# Fitting a nanobody to an acidic helix and a strand edge

How do you grip a surface that is charged in one place, greasy in the next and bare backbone just beside that? This site, on a metallopeptidase family protein from Tissierellia, pairs an acidic, partly hydrophobic helix with a strand edge. Covering it strips water from polar groups, which then need new partners.

The target sequence: MRNFPDIDRVQEMLDEIAMGLPKEFFDGLNNGIVLIEEEKFHPETMMNLSKLNIMGEYVREITGNSIRIYYGSFKRLYEGSPEAYIKLRLEDTLLHEFRHHLEHRAGVNDLILEDKRNMERYRERWER

The starting nanobody: EVQLVESGGGLVQPGGSLRLSCAASGFTFSDYAMSWVRQAPGKGLEWVSYIYSKSGKTNYADSVKGRFTISRDNSKNTLYLQMNSLRAEDTASYYCARGGLVLKEGGVWGQGTLVTVSS

This is the structural model for those sequences.
Amino acid sequence: MRNFPDIDRVQEMLDEIAMGLPKEFFDGLNNGIVLIEEEKFHPETMMNLSKLNIMGEYVREITGNSIRIYYGSFKRLYEGSPEAYIKLRLEDTLLHEFRHHLEHRAGVNDLILEDKRNMERYRERWER
Amino acid sequence: EVQLVESGGGLVQPGGSLRLSCAASGFTFSDYAMSWVRQAPGKGLEWVSYIYSKSGKTNYADSVKGRFTISRDNSKNTLYLQMNSLRAEDTASYYCARGGLVLKEGGVWGQGTLVTVSS
Repeated sequence: MRNFPDIDRVQEMLDEIAMGLPKEFFDGLNNGIVLIEEEKFHPETMMNLSKLNIMGEYVREITGNSIRIYYGSFKRLYEGSPEAYIKLRLEDTLLHEFRHHLEHRAGVNDLILEDKRNMERYRERWER
Repeated sequence: EVQLVESGGGLVQPGGSLRLSCAASGFTFSDYAMSWVRQAPGKGLEWVSYIYSKSGKTNYADSVKGRFTISRDNSKNTLYLQMNSLRAEDTASYYCARGGLVLKEGGVWGQGTLVTVSS
């Protein structure tokens, strides 16, 4: 059984999630959201022979800021799960990385009123 | 089999205009949000604009807002980007993509079309 959506379908799910977010979230995210086919592991788990996947990350580079989502990590962890469940987990990961983006913006500039509203709006999701 | 082919790039002076086109095939174009992204020399990919399939709602990066207009013609399976008041910093390869704000690393998009804004 190979019940995991292909990368094109996962891209569609992420697009649907991202289109539902406040557009202000994307200010300063000039390298966008990048869906990566490979899996990624936590460095510490590789040293201990226990494998925990990195599902997403917020990356700051001289060329720009991006959110990376690791398709291979989702496939490894959620193969066999219903699509609705997979989409919820994608949303959780994406929102987690957007929190890092908003926190970075706050660290380089004072939070604008819109950022404060969004941090409160999503506070429960981000504190789980 | 999904194919996206960009065209319409070229050399233009600052303040000029260009219209980019993206011909789509291999999928039901009208079902998908579409986007434009760009890559300036020595820089990473930058999202430019997207357009929803059903509502026609659009959004733009702040750097292009008020100057660029995304549109689509579902009967021709074609996405457009009208670029006005071009600046040197708009120099980049422009790509169309299936989907709104999420890009696949190593994914399929077109060859890109080069826009050079220079005196």

Numbering is sequential along each chain, with no antibody scheme. Each round makes swaps in the template, the best design so far. All structures and binding effects here come from computation, not measurement.

At the start, the nanobody's CDR3 loop makes most of the contacts, hydrogen bonding through its backbone to target Q11 and D15 on the helix and I33 and L35 on the strand.

## Round 1: Y52M, G100D, L101S

Binder Y52, in CDR2, rests on target M19. In CDR3, the G100 and L101 backbones bond to target D15, and L101 touches target A18 and F26. If I introduce Y52M, G100D and L101S, does binding go down?

Yes, it is predicted to drop, and the template stays. No reliable pose emerges. An acid beside target D15 and a lost hydrophobic side chain are both plausible causes.

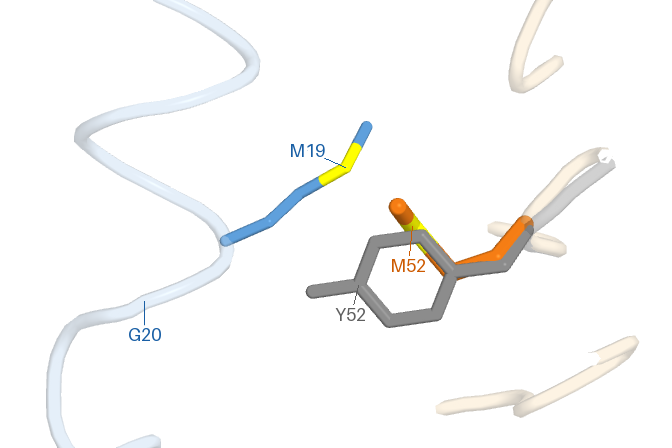
Y52M laid onto the earlier pose near target M19 and G20, with the old side chain gray, the new one orange and target residues blue. In every panel, a dashed line is a polar contact in that particular model; a bond that most other predictions lack is treated as absent in the text.

## Round 2: N59W

Binder N59, in CDR2, lies against target K23. What is the expected outcome of N59W?

Probably improved binding, so this becomes the template. The tryptophan finds no consistent partner, but binder W47 now meets target G32, binder Y50 meets target M19, and binder D62 forms a salt bridge with target K23. The benefit may be indirect.

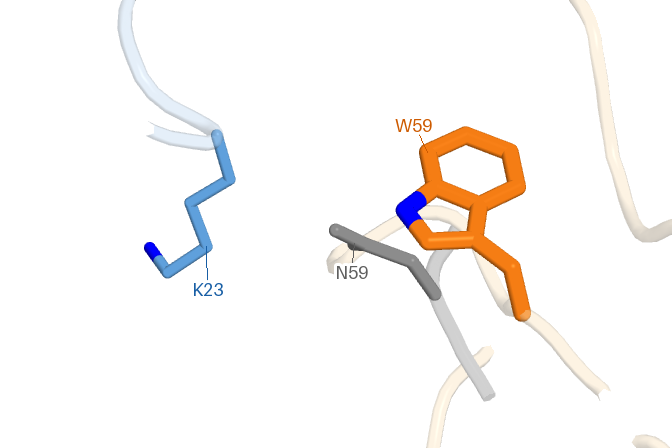
N59W beside target K23.

## Round 3: G100A, L101V, K104R

Binder G100 and L101 bond to target D15, with L101 covering target A18 and M19. Binder K104 touches target I7 and pairs with D8. Do G100A, L101V and K104R do anything to binding?

Yes, they strengthen predicted binding, and all three carry forward. The pose shifts: A100 only grazes the helix, V101 keeps the leucine's contacts, and R104 also reaches target Q11 and L35. Binder Y52 gains a hydrogen bond to target D15 and binder K54 a salt bridge to target D6, while the new W47 and D62 contacts disappear. Closer CDR2 engagement may help, but no single swap can take credit.

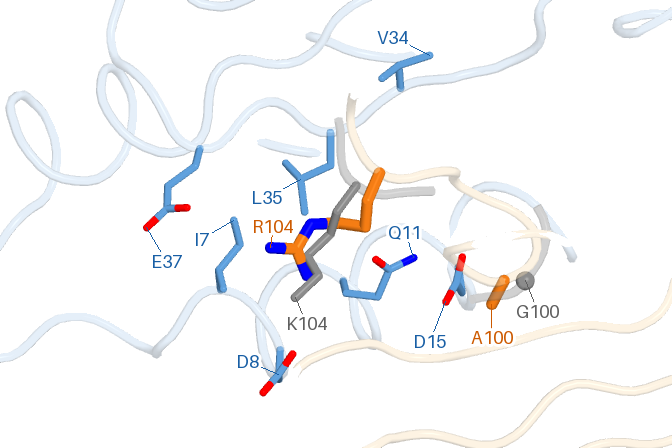
K104R and G100A with target I7, D8, Q11, D15 and L35.

## Round 4: L103T

Binder L103 pairs backbone to backbone with target I33 and L35. If I introduce L103T, does binding fall?

No, it is predicted to rise, and T103 joins the template. The same backbone bonds remain, so contacts don't explain the gain. Threonine branches at its beta carbon and favors extended backbones, which may steady the pairing.

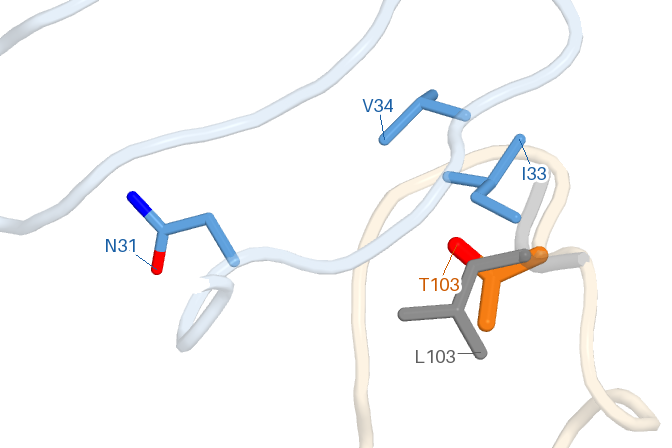
L103T beside target N31, I33 and V34.

## Round 5: A100G, V101L, E105P

Binder A100 grazes target Q11 and D15, binder V101 covers target A18, M19 and F26, and binder E105 has no lasting partner. What should we expect from A100G, V101L and E105P?

Probably much weaker binding, so the template stands. L101 keeps the backbone bond to target D15 but misses F26, and P105 meets target V34. Poorer packing or proline's rigidity could be responsible.

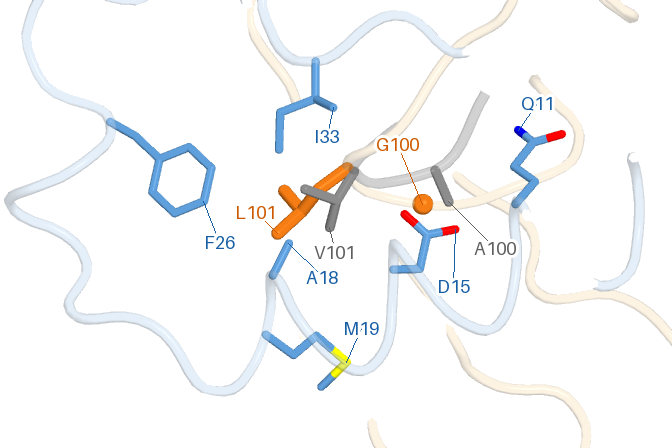
V101L and A100G with target Q11, D15, A18, M19 and F26.

## Round 6: K57R, T103M, E105N

Binder K57, in CDR2, forms a salt bridge with target E12 near the positive R9. Binder T103 pairs with the strand, and E105 sits free. Do K57R, T103M and E105N affect binding at all?

Yes, they weaken it sharply in the model and are dropped. R57 adds a salt bridge to target E16, M103 keeps the backbone bonds, and N105 skims the target. These contacts don't account for the loss.

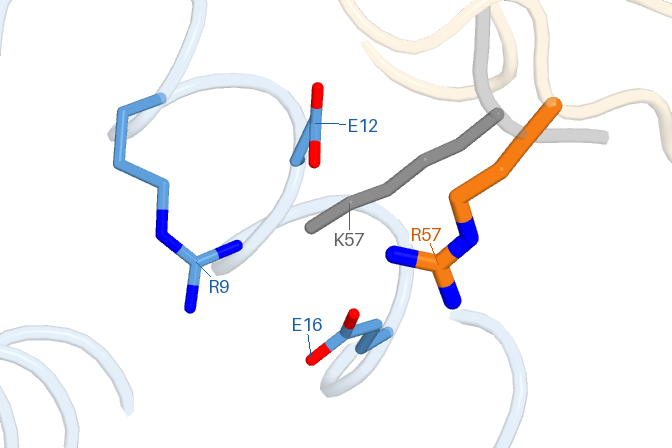
K57R with target R9, E12 and E16.

## Round 7: S55N, K57E, T103Y

Binder S55 hydrogen bonds to target E12, the partner of binder K57, while T103 holds the strand. If I introduce S55N, K57E and T103Y, does binding go down?

Yes, predicted binding drops steeply, and I keep the template. Y103 adds contact with target V34, but the pose moves. Positions 55 and 57 release target E12, binder Y52 loses target D15, and binder K54 loses target D6. An acid facing this acidic helix may push CDR2 out of place, though the swaps aren't separated.

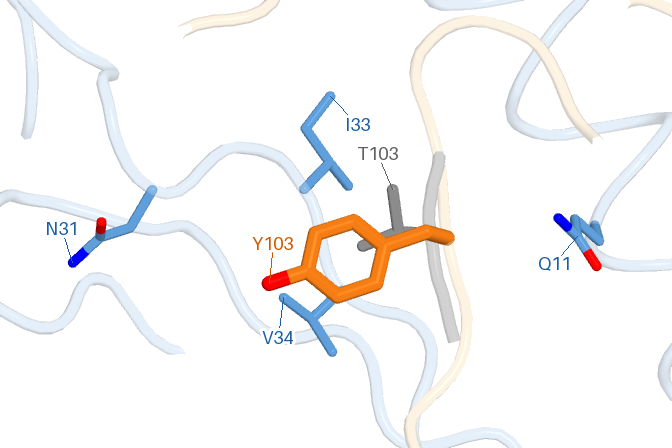
T103Y with target Q11, N31, I33 and V34.

## Round 8: V102L

Binder V102 nestles among target Q11, L14, D15, I33 and L35, between helix and strand. What is the expected outcome of V102L?

Probably greatly diminished binding, so valine stays. The model cannot place this variant with confidence. Leucine is just one carbon larger and branches farther out, suggesting a tight shape requirement.

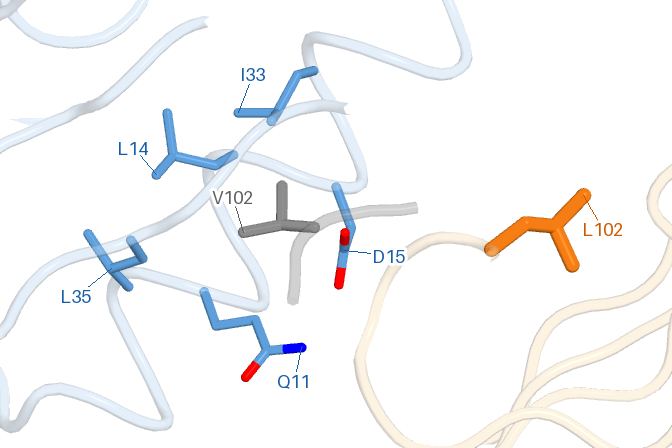
V102L laid onto the earlier pose among target Q11, L14, D15, I33 and L35.

## Round 9: G106T

Binder G106, in CDR3, brushes target V34. Does G106T do anything to binding?

Yes, it greatly weakens predicted binding and is set aside. With no dependable pose, I can only infer that the loop needs glycine's small size or flexibility.

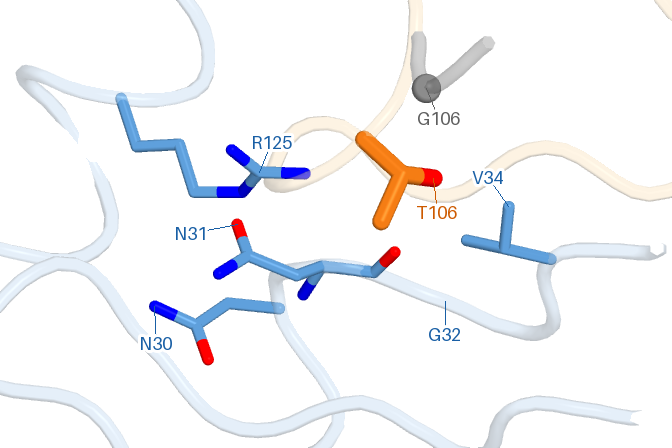
G106T laid onto the earlier pose near target N30, N31, G32, V34 and R125.

## Round 10: K57R

Binder K57 pairs with target E12, close to R9. If I introduce K57R alone, does binding fall?

Yes, it is predicted to fall a long way, so lysine stays. The pose shifts and R57 finds no stable partner. Arginine keeps the charge and even makes salt bridges in round 6, yet both designs fare poorly, so its bulkier tip may fit less well.

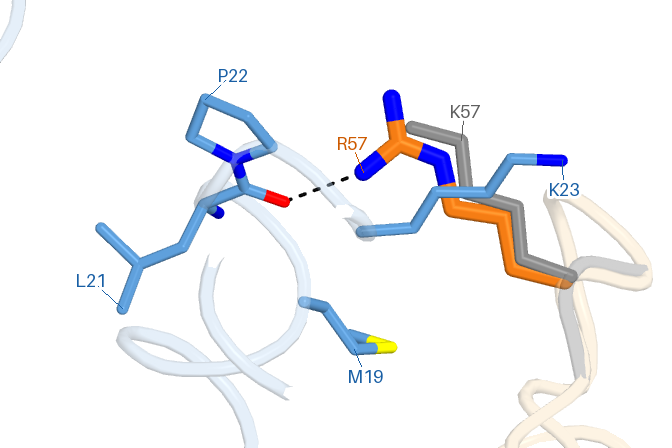
K57R, with the old binder laid onto the new pose, near target M19, L21, P22 and K23.

## Round 11: V101T

Binder V101 sits on target A18, M19 and F26. What should we expect from V101T?

Probably diminished binding, leaving the template unchanged. T101 adds a hydrogen bond to target D15 and keeps M19, but loses A18 and F26. The new bond apparently doesn't repay the lost hydrophobic packing.

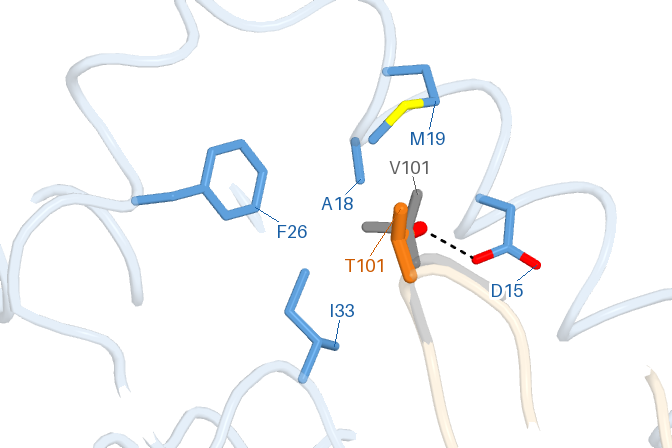
V101T with target D15, A18, M19, F26 and I33.

## Round 12: Y50S

Binder Y50, in CDR2, lies across target D15 and M19. Does Y50S change binding?

Yes, computed binding is far weaker, so tyrosine stays. Serine scarcely reaches target M19, the pose moves, and binder Y52 and K57 lose their bonds to target D15 and E12, respectively. The ring probably helps position its neighbors.

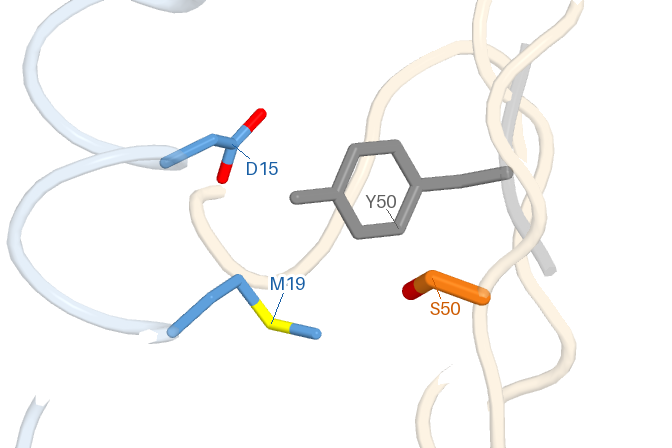
Y50S with target D15 and M19.

## Round 13: S55G

Binder S55 hydrogen bonds to target E12. If I introduce S55G, does binding go down?

Yes, the prediction is a large drop, with no trustworthy pose, and serine stays. Glycine removes the hydroxyl and may loosen the loop, and either could matter.

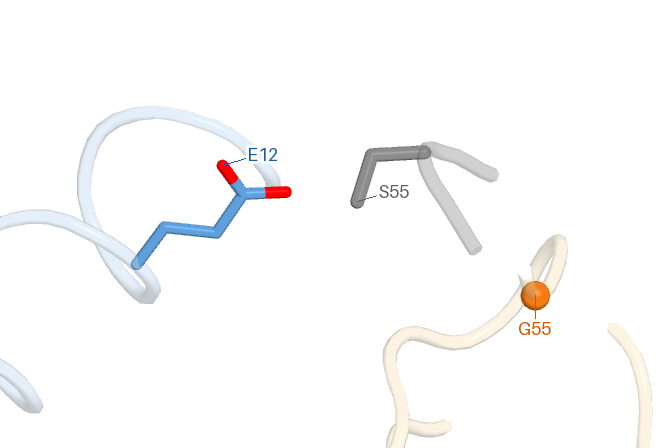
S55G laid onto the earlier pose beside target E12.

## Round 14: D31R, A33Y, R104E

In CDR1, binder D31 and A33 lightly touch target D8 and Q11, respectively. Binder R104 rests on target I7 and pairs with D8. What is the expected outcome of D31R, A33Y and R104E?

Probably much poorer binding, so none is kept. No convincing pose emerges. Reversing the charge facing target D8 is a likely cause, though crowding from CDR1 could contribute.

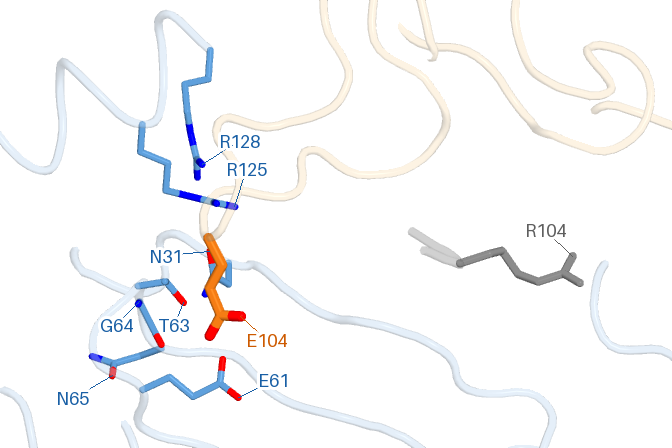
R104E laid onto the earlier pose, with target N31, E61, T63, N65, R125 and R128.

## Round 15: V101I

Binder V101 bonds through its backbone to target D15 and covers A18, M19 and F26. Does V101I do anything to binding at all?

Yes, it weakens predicted binding greatly, and valine stays. Isoleucine keeps the same partners, so the contacts offer no explanation. Its extra carbon may crowd the patch.

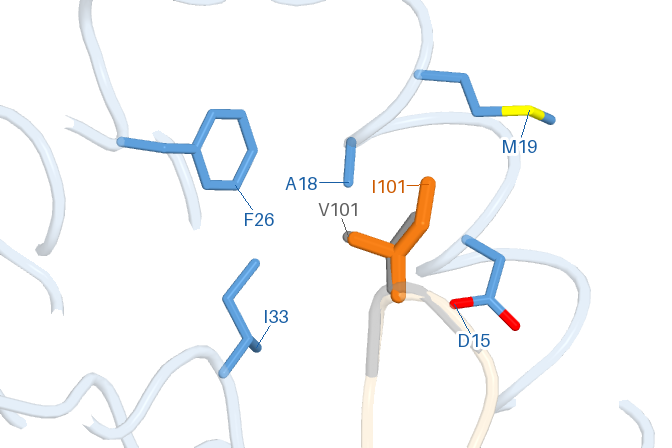
V101I with target D15, A18, M19, F26 and I33.

## The resulting design: N59W, G100A, L101V, L103T, K104R

The best design is the round 4 template. It is predicted to bind far better than the start, with a confidently modelled interface.

Its sequence: EVQLVESGGGLVQPGGSLRLSCAASGFTFSDYAMSWVRQAPGKGLEWVSYIYSKSGKTWYADSVKGRFTISRDNSKNTLYLQMNSLRAEDTASYYCARGAVVTREGGVWGQGTLVTVSS

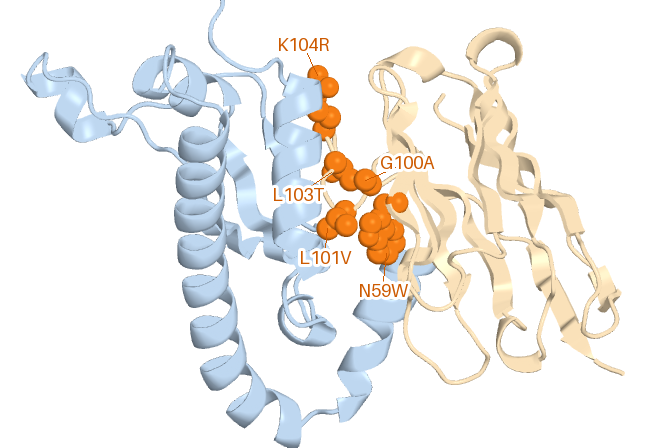
The whole final complex, with the target pale blue, the binder pale orange and side chains that differ from the start as orange spheres.

## What this target wants

The predictions favor a CDR3 whose backbone bonds to both helix and strand, with compact, beta-branched side chains. Binder V101 covers target A18, M19 and F26, binder V102 fits between helix and strand, and binder T103 pairs with target I33 and L35.

Around that core, they favor positive charges and hydroxyls facing the acids: binder R104 and K54 at target D8, K54 also at target D6, binder S55 and K57 at target E12, and binder Y52 at target D15. The binder's aromatic Y50 and W59 both end up against target M19.

They disfavor larger side chains at binder positions 101, 102 and 106, a polar one at 101, trimming Y50 or S55, and arginine at 57. Acids at 57, 100 or 104 also look unfavorable, though each appears only alongside other swaps.